User: The target is a bacterial ADP-ribosylglycohydrolase family protein.

Target sequence: MSLESRFIGCLVGSAIGDAIGEMAFSFPEREALLSALGDAPELSYTDDTAMALALGESLLMVGDVDEQHLGETFRRHYRQEPWRGYGPGPPTIFAAVEQEGFSYREAAHYLYGNGSLGNGAAMRIAPLGLFFYRSADLVEKARLSATVTHVHPIGMDGAAIQTLAIARALSLAPGQAPDFPIFLQQIMFPGLVPELREKLKMVEALLARKVSAQEAARILGRSVRVDESLPFALYAFLRYPCHFEDCLWCAILNGGDRDTLGTMAGAVCGAFLGVEAIPAYWRGKLENRALLENLALDLLARCSG

Starting minibinder sequence: DEYQELIEFWGRQVLIEQGEDPNDPEKLEEAKEILMRILGAEYDEETGKIKIPIGAVNFEKLKRKSRIDADANQ

Computed backbone of the complex, before any changes:
């Protein structure tokens, strides 16, 4: 399987997970959701994918993570499409930067105090995971990119874990389910916050016990906190790694922050399976599909040169 | 009032993201005050409503996401 297919699978899988996860708020049952998908003329993603596109654009322009350039790129995209469903962070941080002269880090501290534990840095990270997938300093790059909006160690480490999960998924043969104890060990790193480390151990235990997806969601959590939603998104991937649809259903049909759960699970699963494993019917309805595909190919070309 | 609902929901989300209790009324009012100040909220005493100059907001998505706590009880 080509890296082109896997890079595209990551970004398109993430965007489709975002869009369908968003629909699952209105249609939380599988049959109703499938009917709504059949009726929908277009799959529209949210701020998760919009911010991922902005992150990818900044990486291509600079060739690295530059906090100021990234913050300005996020702000421009927000201004162009403020209706994408942003939470309180981006609008407030950008207003503080524009009107009060704060740096992005200062604005993030001002709003959240010790920083945000939210999943907003992890949800958008896929382009960085692709761009730096072979880099020895991938964790540091992911953490740095998070500081534009997320300065709490849990928020920053969530971005790093999702990045590592994407990079690891790219290295695995898609014909066999990953060895989930090994996969989970390989996405940990020295200094990882205990909150995330303990949750990844719980993911391993729940997979080994073969509990129901609903029980796993209840135990791991599925909220906007990254130490809840990210472990469950990784559970969904490792539980159903060989079938994109089943991974997605696990991530989004068990309550919680459904669009972001779909975004994060879809990115890892799409990187693992490649774009052809994503239903063509869904890909044909995805807004800005060509833009996402071109971004994936541009990231691959830039990181290969 | 859509903006009042927005500030309420965003205030609770700020608390969740801080690791605080989203149902703590004193902390919720503090978070809402910070949001309204930075975002430039204006209060119209004639209507009793607020308006926030943040562009087009997806209030329908906001309403859907406000149910995350109800989902967590299942």
């Amino acid at each position: 399987m080509s890296l082109e297919s896997r890079f595209i699978g990551c970004l398109v899988g993430s965007a489709i997970g975002d869009a369908i996860g968003e629909m699952a708020f209105s249609f939380p049952e599988r049959e109703a959701l499938l009917s709504a998908l059949g009726d929908a003329p277009e799959l529209s993603y949210t701020d998760d994918t919009a911010m991922a596109l902005a992150l990818g654009e900044s990486l291509l322009m600079v060739g690295d993570v530059d906090e100021q350039h990234l913050g300005e790129t996020f702000r421009r995209h927000y201004r162009q499409e403020p209706w994408r469903g942003y939470g309180p962070g981006p609008p407030t941080i950008f207003a503080a930067v524009e009107q009060e002269g704060f740096s992005y880090r200062e604005a993030a501290h001002y709003l959240y105090g010790n920083g945000s534990l939210g999943n907003g840095a992890a949800m958008r990270i896929a382009p960085l995971g692709l761009f730096f997938y072979r880099s020895a300093d991938l964790v540091e790059k992911a953490r740095l990119s998070a500081t534009v909006t997320h300065v709490h160690p849990i928020g920053m480490d969530g971005a790093a874990i999702q990045t590592l999960a994407i990079a690891r998924a790219l290295s695995l043969a898609p014909g066999q389910a990953p060895d989930f104890p090994i996969f989970l060990q390989q996405i940990m790193f020295p200094g990882l916050v205990p909150e995330l480390r303990e949750k990844l151990k719980m993911v391993e235990a729940l997979l080994a016990r073969k509990v129901s997806a609903q029980e796993a969601a209840r135990i791991l959590g599925r909220s906007v906190r990254v130490d809840e939603s990210l472990p469950f998104a990784l559970y969904a991937f490792l539980r159903y790694p060989c079938h994109f649809e089943d991974c997605l259903w696990c991530a989004i049909l068990n309550g919680g922050d459904r669009d972001t759960l779909g975004t994060m699970a879809g990115a890892v699963c799409g990187a693992f399976l490649g774009v052809e494993a994503i239903p063509a019917y869904w890909r044909g309805k995805l807004e800005n599909r060509a833009l996402l595909e071109n971004l994936a190919l541009d990231l691959l070309a830039r990181c290969s040169g | 009032d859509e903006y009042q609902e927005l500030i309420e929901f965003w205030g609770r989300q700020v608390l969740i993201e801080q690791g605080e209790d989203p149902n703590d009324p004193e902390k919720l009012e503090e978070a809402k005050e910070i949001l309204m100040r930075i975002l430039g909220a204006e209060y119209d005493e004639e209507t009793g409503k607020i308006k926030i100059p943040i562009g087009a907001v997806n209030f329908e998505k906001l309403k859907r996401k406000s149910r995350i706590d109800a989902d967590a009880n299942q």

Expert: All structures and outcomes here come from comparing computed predictions, not from measurement.

User: Binder Trp10 rests against target Gly87, Pro88 and Pro91, and binder Val14 against target Pro88 and Tyr112. Is W10Y/V14I likely to hurt the interaction?

Expert: Yes, it is predicted to hurt badly. This candidate has no reliable placement on the target. The first helix may need a close fit around the prolines, but neither edit can be blamed alone.

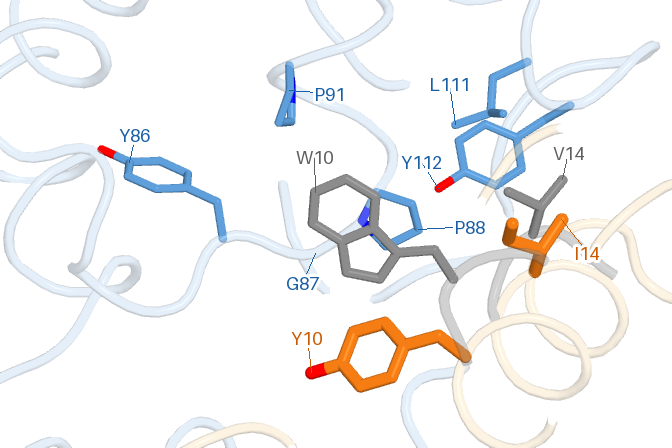
W10Y/V14I near target Pro88, Pro91 and Tyr112, with old side chains gray, new ones orange and target residues blue. Each close-up shows one of several predicted models, with close polar atoms joined by dashes; some don't hold up in repeat predictions, and the text doesn't count them.

User: Binder Arg64, in the third helix, forms a salt bridge with target Glu22 and touches Phe25 and Ser26. Binder Gln74 grazes target Arg218 and Arg222. What is the net effect of R64M/Q74R?

Expert: A net loss in predicted binding. Met64 only brushes target Phe25 and Ser26, and Arg74 finds no lasting partner. Losing the salt bridge is a plausible cause.

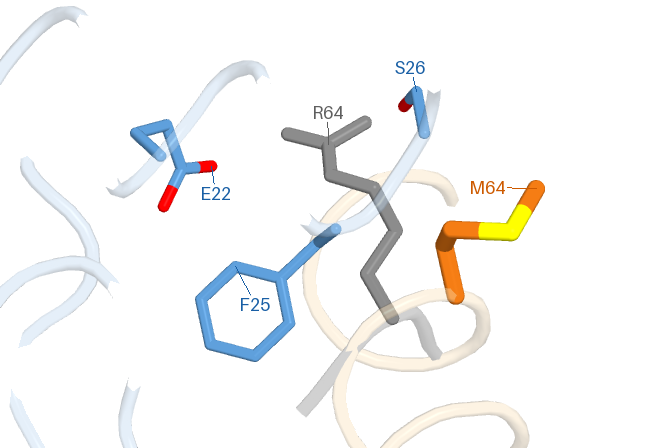
R64M beside target Glu22, Phe25 and Ser26.

User: Binder Glu17, in the first helix, hydrogen-bonds to target Tyr112 and Ser116. Binder Asp71 touches target Gly255 and bonds through its backbone to Arg222. How does E17H/D71W change affinity?

Expert: It lowers predicted affinity sharply. His17 keeps those hydrogen bonds, but Trp71 trades its partners for target Pro28, and binder Gln18 loses its bond to target Tyr112. Either the rearranged tail or the removed negative charges could be responsible.

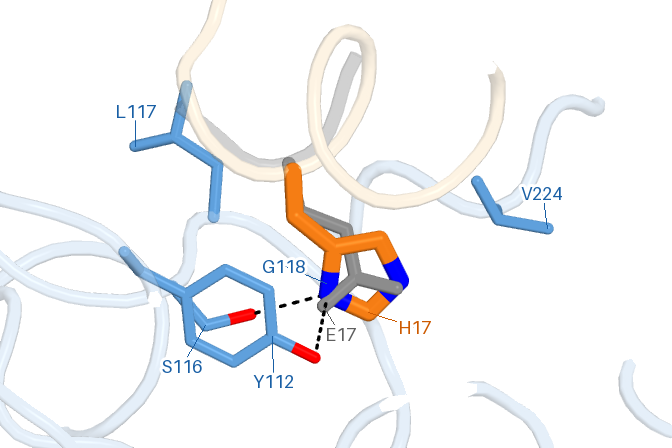
E17H among target Tyr112, Ser116, Leu117 and Gly118.

User: In a binder loop, Gly55 grazes target Pro82 and Ala56 shares a backbone hydrogen bond with target Trp83. Binder Lys61 pairs with target Glu22, Asp47 and Asp259, and binder Lys65 with target Asp257 and Asp259. Would G55P/A56P/K61I/K65R bind any differently?

Expert: Yes, more strongly in the prediction, so it becomes the reference, the design that further edits build on. Pro55 lies against target Tyr78 and Pro82, while Pro56 loses the backbone bond. Ile61 touches target Glu22 and Gly85, and Arg65 bridges target Glu22 and Asp259 while bonding to the Gly85 backbone. Prolines may stiffen the loop as arginine takes over the acidic patch, though no edit is isolated.

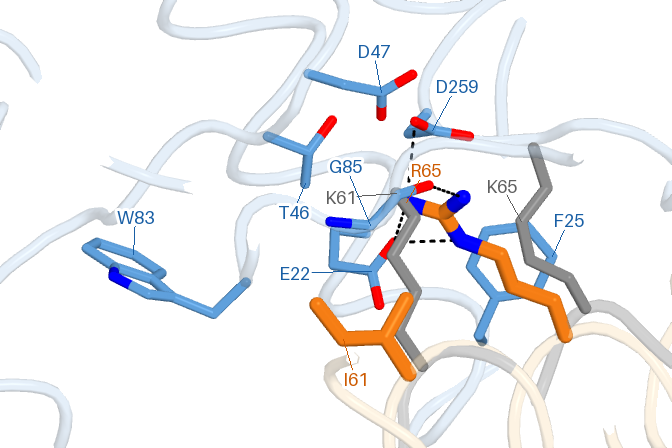
K65R and K61I near target Glu22, Asp47, Gly85 and Asp259.

User: Binder Glu17 still bonds to target Tyr112 and Ser116, binder Ile61 and Arg64 meet target Glu22, and binder Ala72 skims target Arg222. Can I order E17K/I61V/R64L/A72L without worrying about losing binding?

Expert: No, binding is expected to drop steeply. The binder shifts, Lys17 loses the hydrogen bonds, Leu64 loses the salt bridge, and Val61 hardly reaches target Glu22. Leu72 settles against target Arg222, apparently too little to replace those polar anchors.

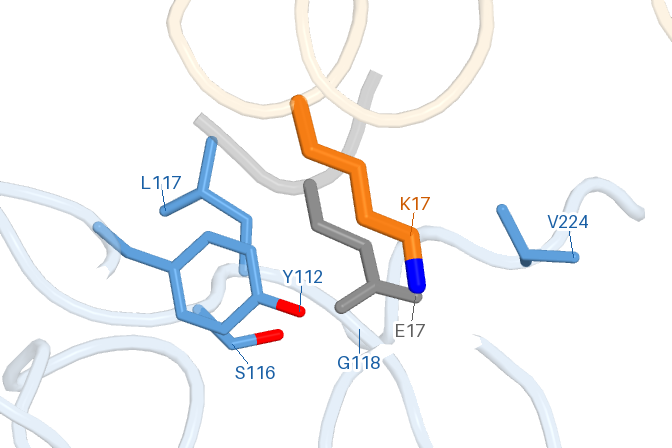
E17K near target Tyr112, Ser116 and Val224.

User: Binder loop residues Glu20 and Val57 have no consistent contact with the target. Is E20K/V57Q likely to hurt?

Expert: Yes, modelled binding is weaker than the reference's. Lys20 stays free, while Gln57 leans on target Trp83 and binder Asn58 loses its bond to that residue's backbone. Glutamine may disturb the loop, although the charge reversal could also matter.

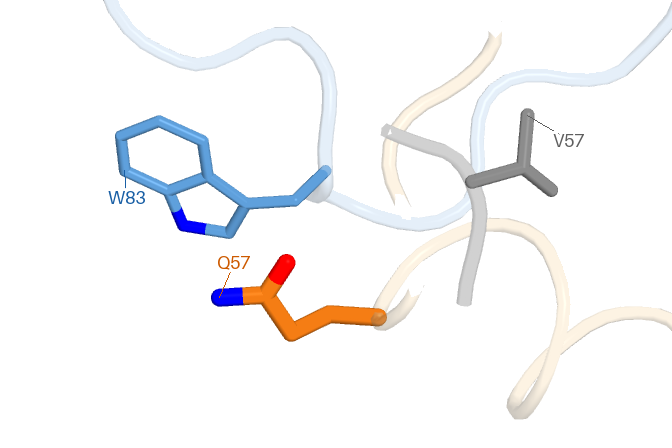
V57Q beside target Trp83, with the old binder laid onto the new pose.

User: Binder Gln18 touches target Tyr112 and bonds to its backbone, while binder Leu62 has no regular partner. What is the net effect of Q18M/L62F?

Expert: A predicted gain, and both edits join the reference. Met18 keeps touching target Tyr112 without the bond, and Phe62 reaches from the third helix to target Gly85. Binder Trp10 also gains a bond to the backbone of target Tyr86. Better nonpolar coverage may explain the pair's benefit, since glycine leaves room for a ring to approach.

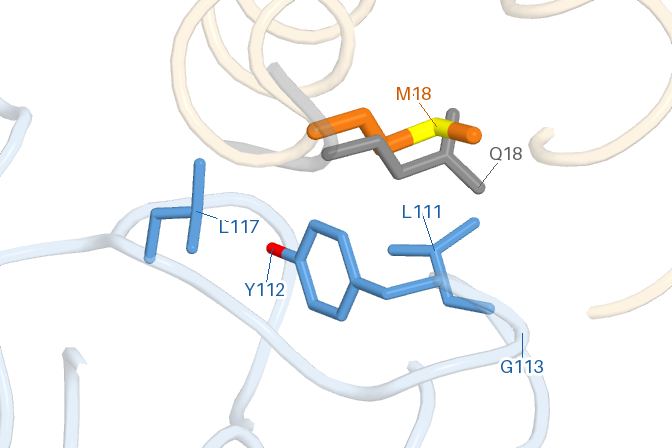
Q18M near target Leu111, Tyr112 and Leu117.

User: Binder Met18 touches target Tyr112, binder Asn58 touches target Trp83, and binder Arg65 bridges target Glu22 and Asp259. Binder Ala72 is free. How does M18Y/N58S/R65Q/A72S change affinity?

Expert: Computed affinity falls a long way. Gln65 hydrogen-bonds to target Glu22 but cannot form salt bridges. Tyr18 spreads over more surface, yet the binder shifts and its Trp10 leaves target Gly87 and Pro88. Lost charge pairing and added bulk may both contribute.

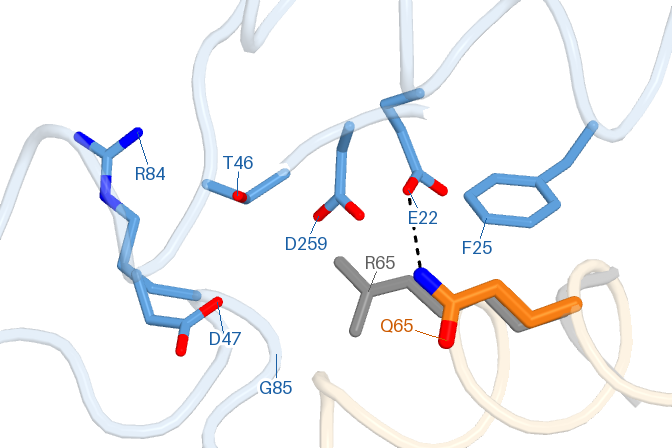
R65Q near target Glu22, Phe25, Gly85 and Asp259.

User: Binder Gln13 contacts target Pro88 and Val224, and binder Gly19 grazes target Leu117 and Arg225. Binder Phe62 and Arg65 engage target Gly85 and the acidic patch. Would Q13I/G19R/F62D/R65F bind differently from the reference?

Expert: Yes, far more weakly by prediction. No dependable bound arrangement emerges, so the new contacts are unknown. Removing a positive charge and adding a negative one near the target's acids is plausibly unfavorable.

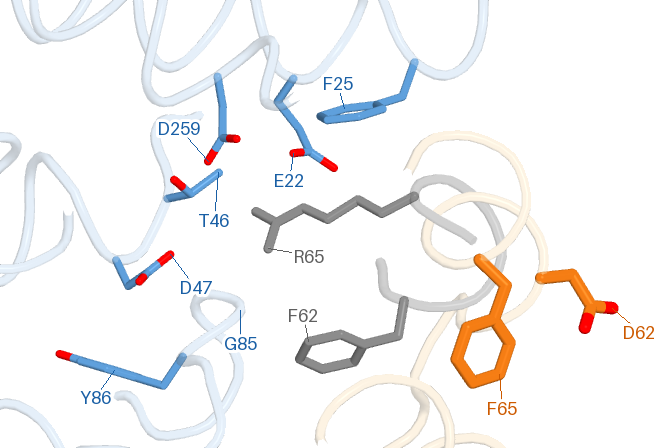
R65F and F62D near target Glu22, Gly85 and Asp259, with the variant laid onto the earlier design's pose.

User: Can I safely order Q13D/P55D/N58S/R65K? Binder Gln13 meets target Pro88 and Val224, binder Pro55 and Asn58 cover target Tyr78, Pro82 and Trp83, and binder Arg65 holds the acidic patch.

Expert: No, expect a large drop in binding. Lys65 keeps target Asp259 but misses Glu22 and the Gly85 backbone. Asp13 loses target Pro88 and Asp55 loses target Tyr78, although Ser58 gains hydrogen bonds. Arginine's branched tip may reach partners that lysine cannot, but the other edits cloud the comparison.

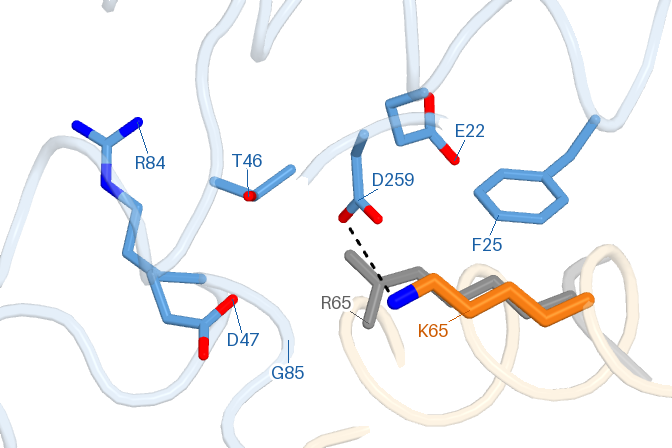
R65K near target Glu22, Phe25, Gly85 and Asp259.

User: Neither binder Glu42, on a strand, nor binder Val57 stays in contact with the target. Is E42D/V57Q likely to hurt?

Expert: Yes, the predicted damage is large. Asp42 remains free, while Gln57 again meets target Trp83, and binder Trp10 loses its hold on target Tyr86 and Pro91. The recurrence makes V57Q the likelier cause, perhaps through a change in how the binder sits.

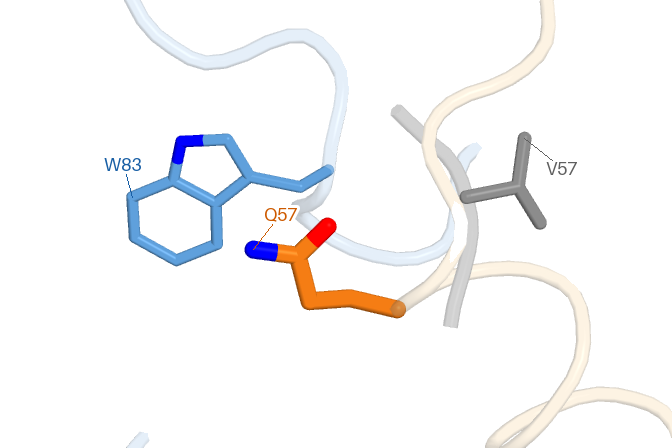
V57Q next to target Trp83, with the old binder superimposed on the new pose.

User: Binder Asn23 sits in a loop without a target partner, and binder Asn58 lies against target Trp83. What is the net effect of N23D/N58D?

Expert: Essentially none is predicted, so the reference stays. Asp23 is free and Asp58 still touches target Trp83. Aspartate's similar shape probably preserves the fit.

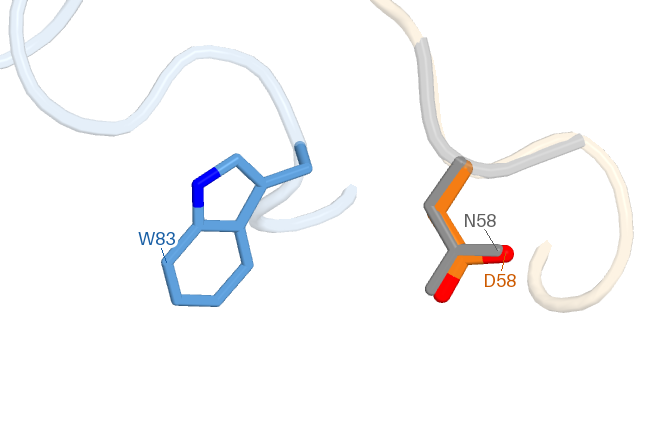
N58D beside target Trp83.

User: With binder Val57 free and binder Asn58 on target Trp83, how does V57Q/N58D change affinity?

Expert: It greatly lowers modelled affinity. Gln57 contacts target Trp83, Asp58 now only skims it, and binder Pro55 loses target Tyr78. Since N58D is tolerated alongside N23D, this points again to glutamine unsettling the loop.

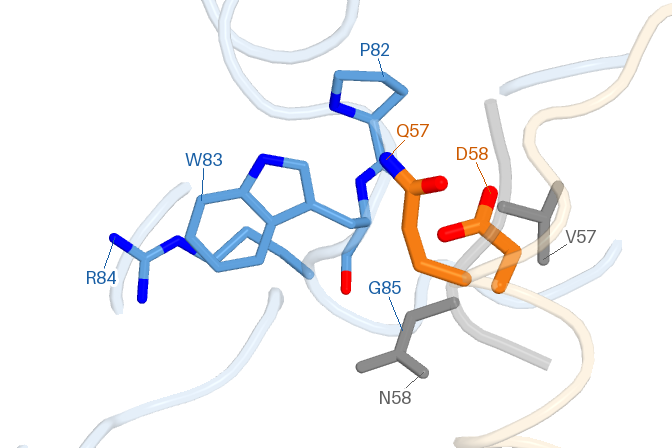
N58D and V57Q near target Pro82, Trp83, Arg84 and Gly85.

User: Binder Ile54 grazes target Tyr78, and binder Arg67 grazes target Ser26. Binder Pro55 and Asn58 cover target Tyr78, Pro82 and Trp83. Would I54M/P55L/N58M/R67H bind any differently?

Expert: Yes, it is predicted to bind much more weakly. None of the new residues keeps a stable contact, and binder Trp10 loses target Tyr86 and Pro91. Replacing the proline may remove the shape that presents this loop to the target, though its share is uncertain.

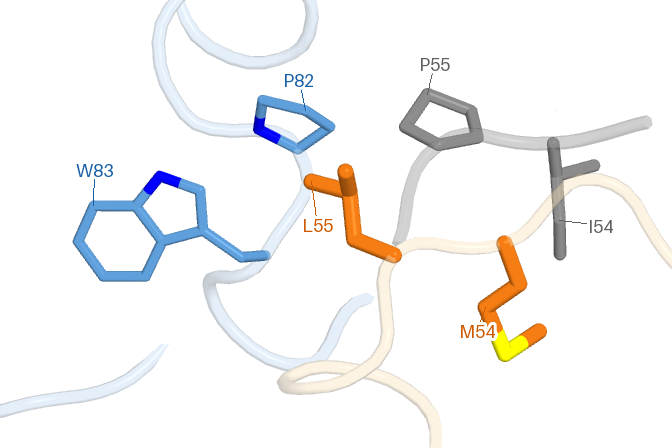
P55L and I54M near target Pro82 and Trp83, with the old binder laid onto the new pose.

User: Binder Ile54 lightly touches target Tyr78, and binder Asn58 rests on target Trp83. Can I order I54L/N58D without losing binding?

Expert: Yes, predicted binding holds about steady, and the reference is unchanged. Leu54 brushes target Tyr78 and Pro91, and Asp58 stays on target Trp83. Binder Pro56 gains a backbone bond to that tryptophan while binder Arg64 loses its salt bridge, changes that may offset each other.

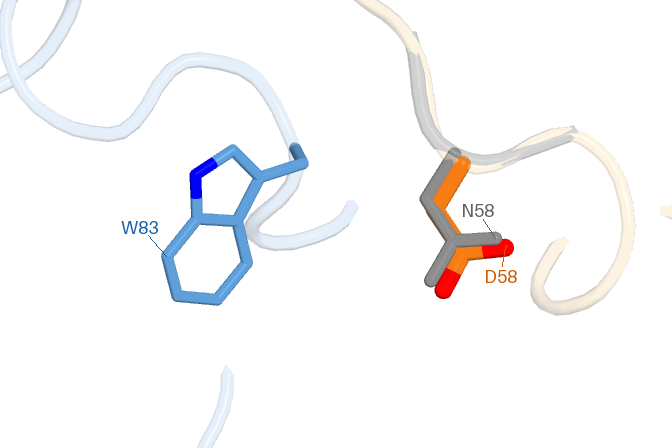
N58D next to target Trp83.

User: Which design comes out best overall?

Expert: The reference carrying Q18M/G55P/A56P/K61I/L62F/K65R, which has a confidently modelled interface and better predicted binding than the start.

Final sequence: DEYQELIEFWGRQVLIEMGEDPNDPEKLEEAKEILMRILGAEYDEETGKIKIPIPPVNFEIFKRRSRIDADANQ

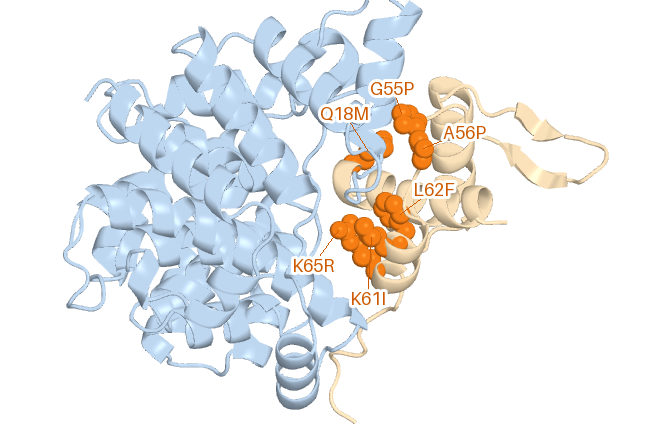
The final complex, with the target pale blue, the binder pale orange and side chains that differ from the start as orange spheres.

User: What does this target want from a binder?

Expert: The predictions favor nonpolar cover around target Pro88, Pro91, Thr92, Leu111 and Tyr112. Binder Trp10, Val14 and Met18 supply it, along with the unedited Leu35, Ile38 and Leu39 of the second helix. Beside them, binder Glu17 hydrogen-bonds to target Tyr112 and Ser116.

At the target's acidic Glu22 and Asp259, they favor arginines at binder positions 64 and 65, with hydrophobic Ile61 and Phe62 over target Gly85. In the binder's loop they favor prolines at 55 and 56, valine at 57, and asparagine or aspartate at 58 against target Trp83.

Candidates fare worse when they carry glutamine at binder position 57, replace either arginine, Glu17 or Pro55, or swap Trp10 and Val14 together. Because the edits come in groups, these preferences for single positions remain inferences.